Nanobody variants against a MOSC domain-containing protein

The target is a MOSC domain-containing protein from Intrasporangiaceae, possibly a single domain of it. The site is a patch of strands and loops where acidic side chains lie among hydrophobic and small polar ones.

Target sequence: MNATVSSLYIYPDSDSPGQELDSVDVTPSGPEGNRSKKHAVHLVSVDDYVATHPKANIVLDMDASVLARLVGEVVRLGDCTLRVTQSPSQCAGVYAEVVTPGSIAVDDELQVATA

Starting nanobody: QVQLVETGGGLVQPGGSLRLSCTASGFTIRDFSLRWVRQAPGKGLEWLSGIRKSDGKITYADSVKGRFTISRDNAKNTLYLQMNSLQPDDTAVYFCAARELVPVGRNQYIVLGTYWGQGTQVTVSS

Numbering runs sequentially along each chain and follows no antibody scheme. All structures and outcomes here are computed predictions, plausible but unconfirmed by experiment. Each round makes one change to the best binder so far, called the reference.

Round 1. What does Y109R do in CDR3?

Result: It is predicted to be deleterious. Binder Tyr109 pairs its backbone with target Asp22 and Ser23, whereas the arginine variant cannot be placed reliably. Backbone bonds alone do not explain this side-chain preference.

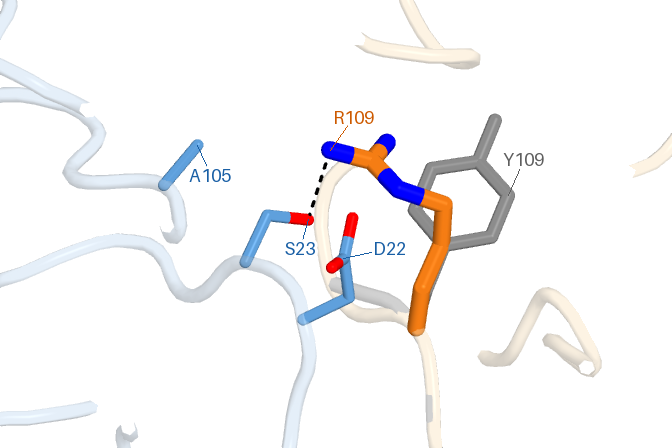
Y109R, with the old side chain in gray, the new one in orange, and target Asp22, Ser23 and Ala105 in blue. Each close-up shows one of several predicted models, with close polar atoms joined by dashes; a bond that most other predictions lack is treated as absent in the text.

Round 2. How does R52H fare in CDR2?

Result: It is expected to reduce affinity. Binder Arg52 rests on target Ala105, hydrogen-bonds to the Val106 backbone and forms a salt bridge with Asp108. Histidine, shorter and mostly uncharged, leaves the binding mode uncertain.

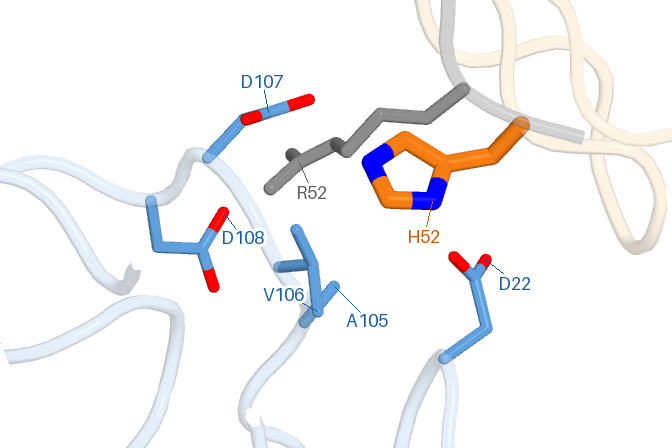
R52H beside target Ala105, Val106 and Asp108.

Round 3. What follows from L101Y in CDR3?

Result: The variant underperforms in silico. Binder Leu101 lies against target Asp22. Tyrosine yields no dependable model, perhaps because its ring is too bulky here.

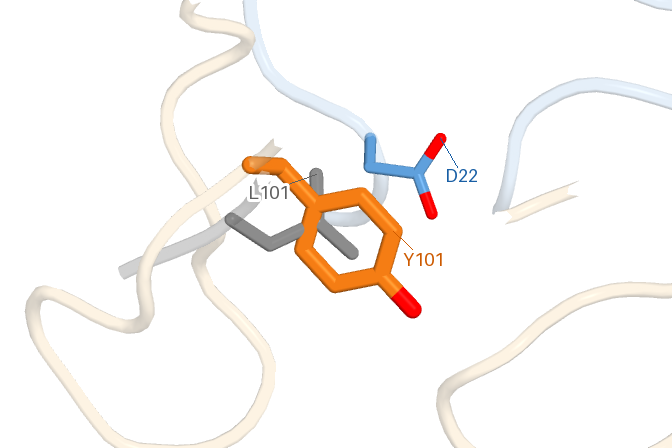
L101Y beside target Asp22.

Round 4. How does Q108M in CDR3 compare?

Result: It is predicted to be neutral, and the reference stays. Binder Gln108 touches target Leu21 and Val24 and hydrogen-bonds to the backbones of Asp25 and Glu32. Methionine gives up those bonds but adds contact with target Ile10, which may compensate.

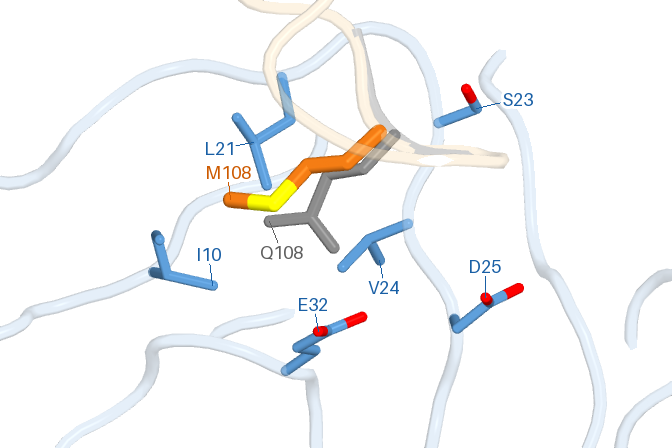
Q108M among target Ile10, Leu21, Val24, Asp25 and Glu32.

Round 5. What is the effect of R99H in CDR3?

Result: This variant is expected to be a weaker binder. Binder Arg99 forms salt bridges with target Glu20 and Asp22. With histidine the fit is unresolved, plausibly because this acidic pair needs a positive partner.

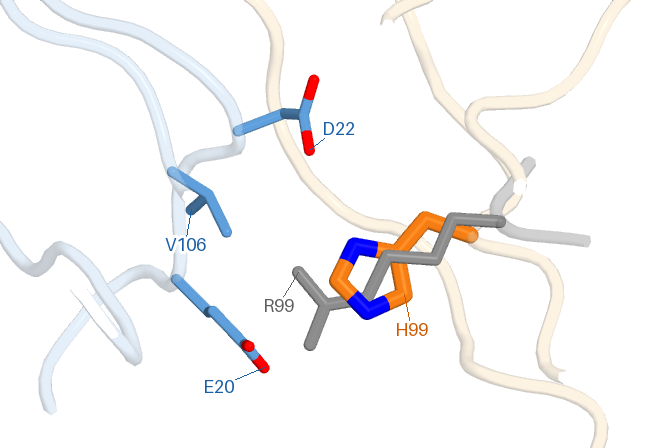
R99H near target Glu20 and Asp22.

Round 6. What does S54F do in CDR2?

Result: It is expected to enhance affinity and joins the reference. Binder Ser54 only grazes target Ser23 and Ala105, while phenylalanine settles against both, probably burying more surface. Elsewhere, binder Thr59 gains a hydrogen bond to target Asp107, and binder Asn107 loses a hydrogen bond and packing with target Asp25.

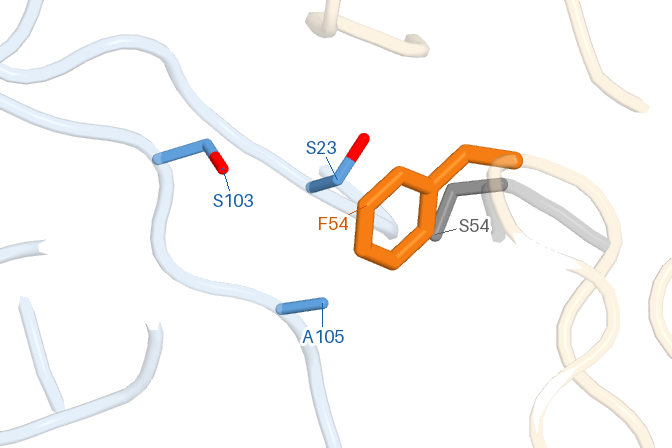
S54F beside target Ser23 and Ala105.

Round 7. How does Q108R fare in CDR3?

Result: It is predicted to destabilize the complex greatly. Binder Gln108 bonds to the target backbone beside Leu21 and Val24, but the arginine variant finds no clear placement. A long, charged side chain may fit this partly hydrophobic spot poorly.

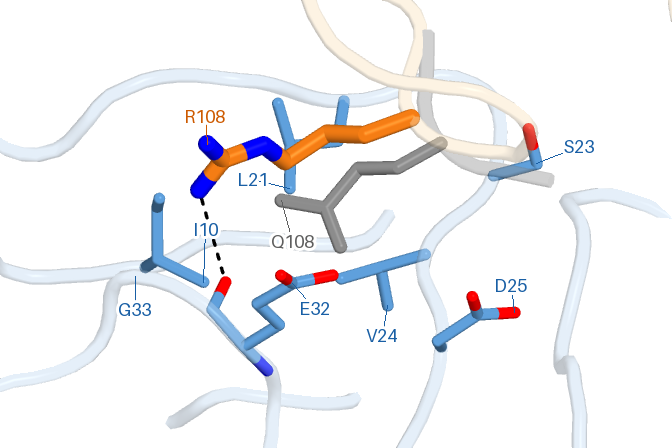
Q108R among target Leu21, Val24, Asp25 and Glu32.

Round 8. What about Q108I at the same position?

Result: A much weaker binder is expected, and its position on the target is uncertain. Isoleucine cannot supply glutamine's side-chain hydrogen bonds, and its branching close to the backbone may be a further handicap.

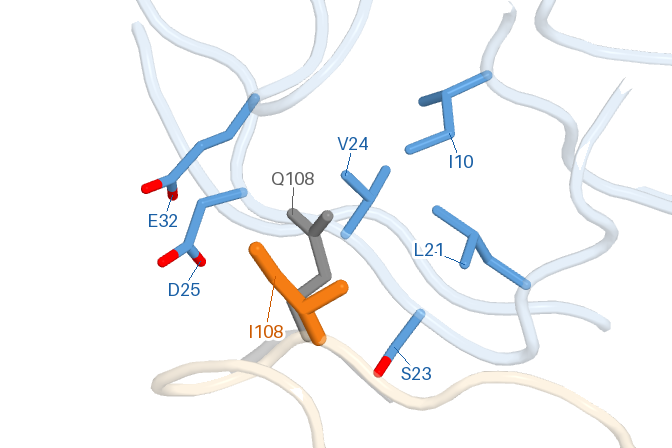
Q108I among target Leu21, Val24, Asp25 and Glu32.

Round 9. How does Q108M compare now that the binder carries Phe54?

Result: It underperforms the reference in silico. Methionine touches target Ile10 and Leu21 but loses Val24 along with glutamine's hydrogen bonds. Binder Asn107 gains contacts with target Val24 and Asp25, while binder Thr59 loses its bond to target Asp107. A change that is neutral in one background can apparently carry a cost in another.

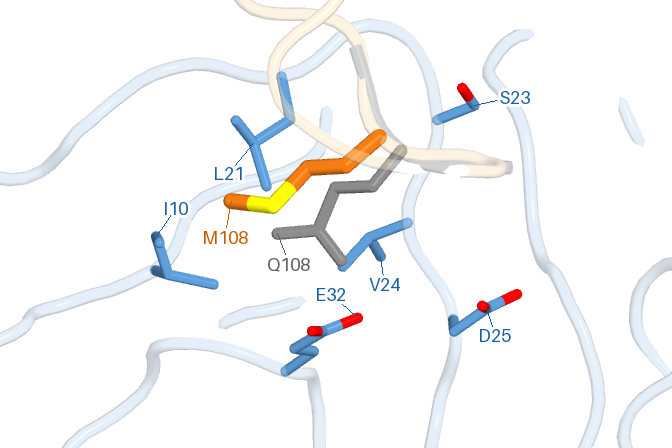
Q108M near target Ile10, Leu21 and Val24.

Round 10. What follows from R52N in CDR2?

Result: It is expected to reduce affinity sharply. Binder Arg52 reaches target Asp108 and the Val106 backbone. Short, neutral asparagine cannot form the salt bridge, and no trustworthy arrangement emerges.

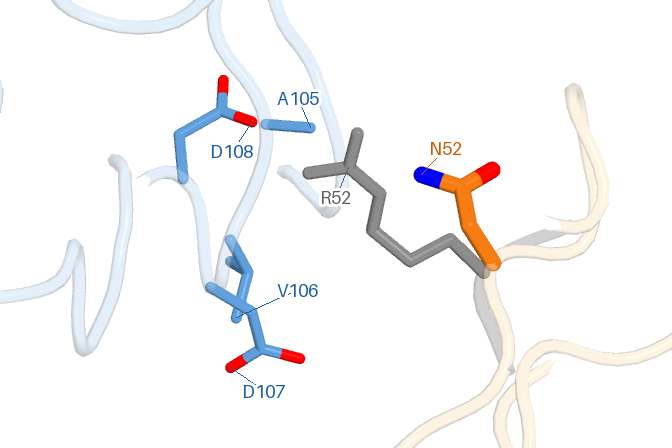
R52N, laid onto the earlier design's pose, near target Val106 and Asp108.

Round 11. What is the effect of I110L in CDR3?

Result: The change is predicted to be beneficial, so the reference becomes S54F+I110L. Binder Ile110 contacts target Leu21, whereas leucine reaches Gln19 as well. Moving the branch one carbon outward seems to match this surface better.

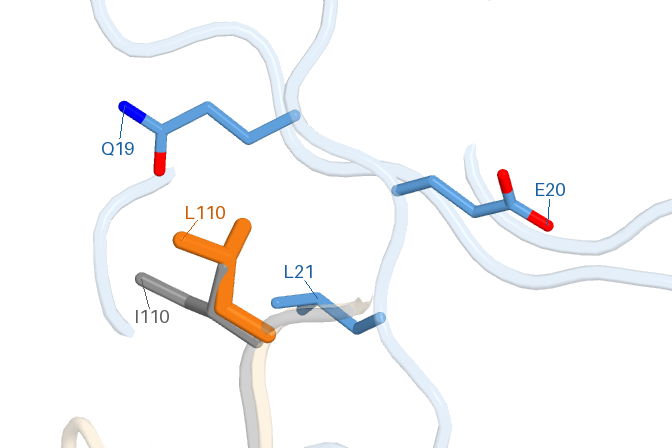
I110L beside target Gln19 and Leu21.

Round 12. How does Q108R fare alongside binder Leu110?

Result: It is predicted to be strongly deleterious. Arginine retains the contacts with target Leu21, Val24 and Glu32 but loses the bond to the Asp25 backbone. Binder Asn107 trades a backbone bond to target Asp25 for one to Val24, and binder Tyr109 loses one to target Ser23, suggesting that the loop shifts.

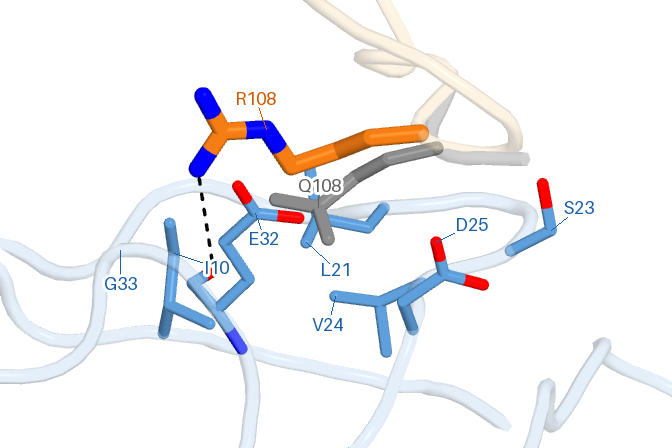
Q108R among target Leu21, Ser23, Val24, Asp25 and Glu32.

Round 13. What does S33I do in CDR1?

Result: It underperforms by a wide margin in silico. Binder Ser33 scarcely reaches target Asp22, while isoleucine presses against it. Covering a carboxylate without offering a hydrogen bond is probably costly.

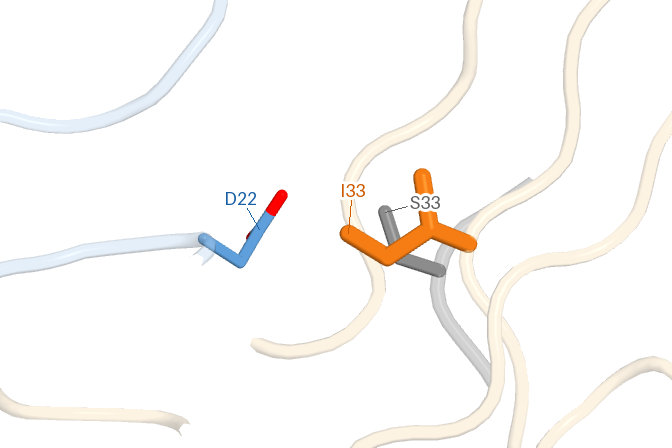
S33I beside target Asp22.

Round 14. How does R52Y in CDR2 compare?

Result: The variant is expected to be a far weaker binder. In this reference, binder Arg52 lies on target Ala105 and pairs with Asp108. Tyrosine offers bulk without the charge, and the docking becomes unreliable.

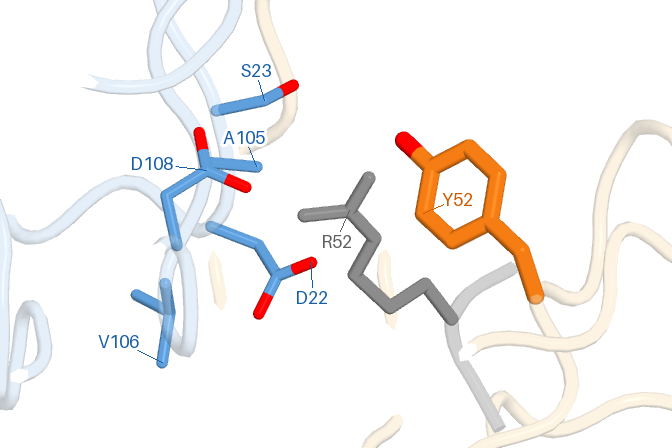
R52Y near target Ala105 and Asp108.

Round 15. What about R52K?

Result: It is predicted to destabilize the complex severely. Lysine keeps the positive charge yet gives no convincing binding mode. Charge alone therefore seems insufficient, and arginine's reach and flat, hydrogen-bonding tip may be what suit target Ala105 and Asp108.

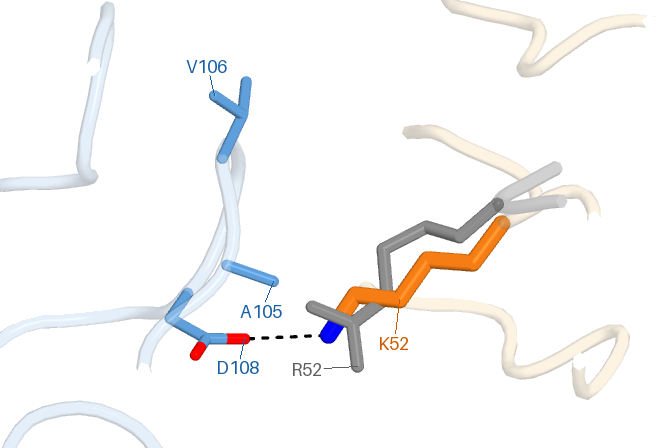
R52K near target Ala105, Val106 and Asp108.

Round 16. What follows from N107G in CDR3?

Result: It is expected to reduce affinity greatly. Binder Asn107 bonds through its backbone to target Ser23 and Asp25 and leans on Ser103. Glycine removes the side chain and may loosen the loop, which could explain why the variant has no settled placement.

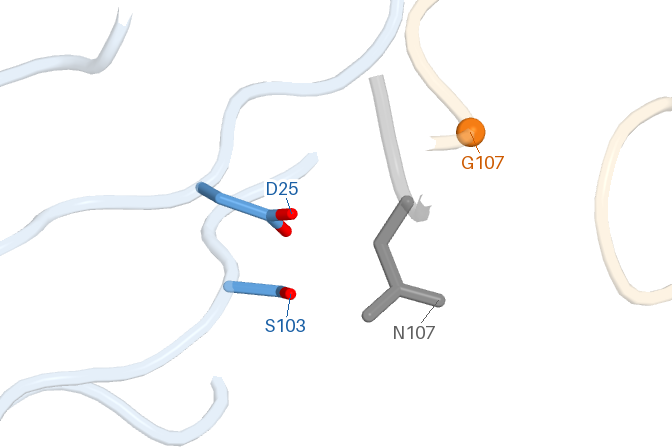
N107G near target Asp25 and Ser103.

Round 17. What is the effect of Q108Y in CDR3?

Result: The change is predicted to be highly deleterious, and the modelled complex is uncertain. A rigid ring probably cannot fit where glutamine sits against target Leu21 and Val24 and still make the same hydrogen bonds.

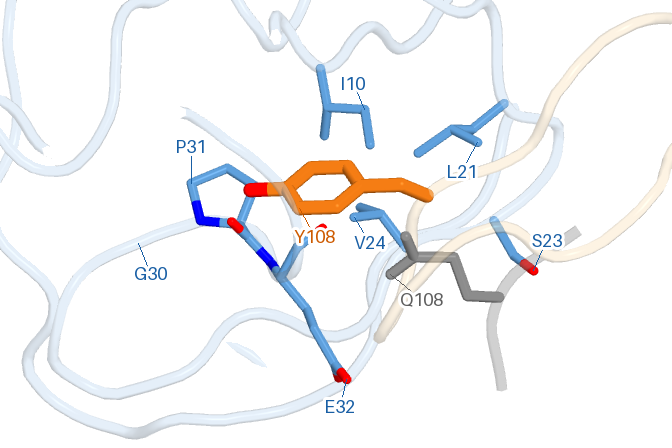
Q108Y, laid onto the earlier design's pose, near target Leu21, Val24 and Glu32.

Round 18. How does S33H fare in CDR1?

Result: It far outperforms the reference in silico and is kept. Where serine makes only glancing contact, histidine both packs against target Asp22 and hydrogen-bonds to it. The contrast with isoleucine suggests that filling this space pays when the side chain also partners the acid. Binder Lys65 also regains a salt bridge with target Glu109 that is present in the starting design.

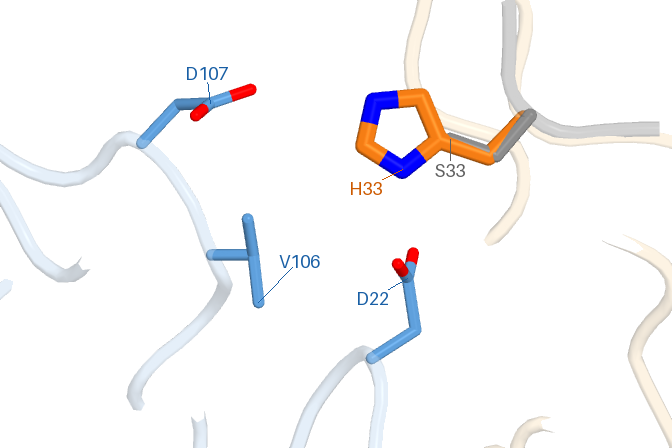
S33H near target Asp22, Val106 and Asp107.

The best design overall is S33H+S54F+I110L, which is expected to be a much stronger binder than the starting nanobody.

Final sequence: QVQLVETGGGLVQPGGSLRLSCTASGFTIRDFHLRWVRQAPGKGLEWLSGIRKFDGKITYADSVKGRFTISRDNAKNTLYLQMNSLQPDDTAVYFCAARELVPVGRNQYLVLGTYWGQGTQVTVSS

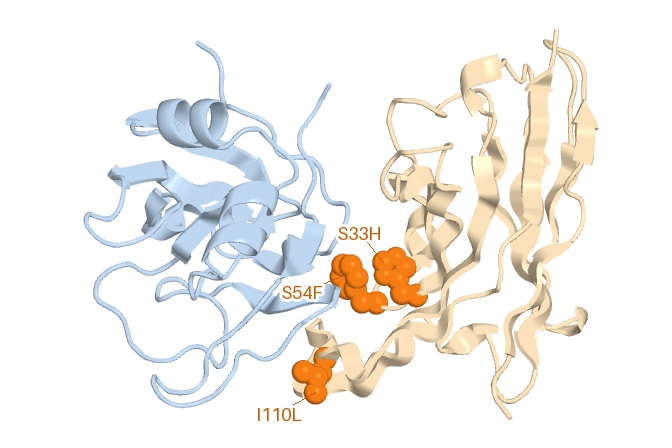
The final complex, with the target in pale blue, the binder in pale orange and the side chains that differ from the start as orange spheres.

The predictions favor a binder that meets this target's acids with well-shaped positive or hydrogen-bonding groups: His33 at target Asp22, Arg99 at target Glu20 and Asp22, and Arg52 at target Asp108. Binder Arg35 and Lys65 add salt bridges to target Asp107 and Glu109, though no round tests them.

They also favor a CDR3 whose residues 107 to 111 hydrogen-bond along the target from Glu20 to Asp25, keeping binder Asn107, Gln108 and Tyr109. Hydrophobic packing is favored at binder Phe54, over target Ser23 and Ala105, and at binder Leu110, over target Gln19 and Leu21.

On the binder, the predictions argue against isoleucine at 33, histidine at 99, tyrosine at 101, glycine at 107, arginine at 109 and every tested replacement of Arg52, even lysine. At 108 they strongly disfavor arginine, isoleucine and tyrosine, and flexible methionine at best matches glutamine.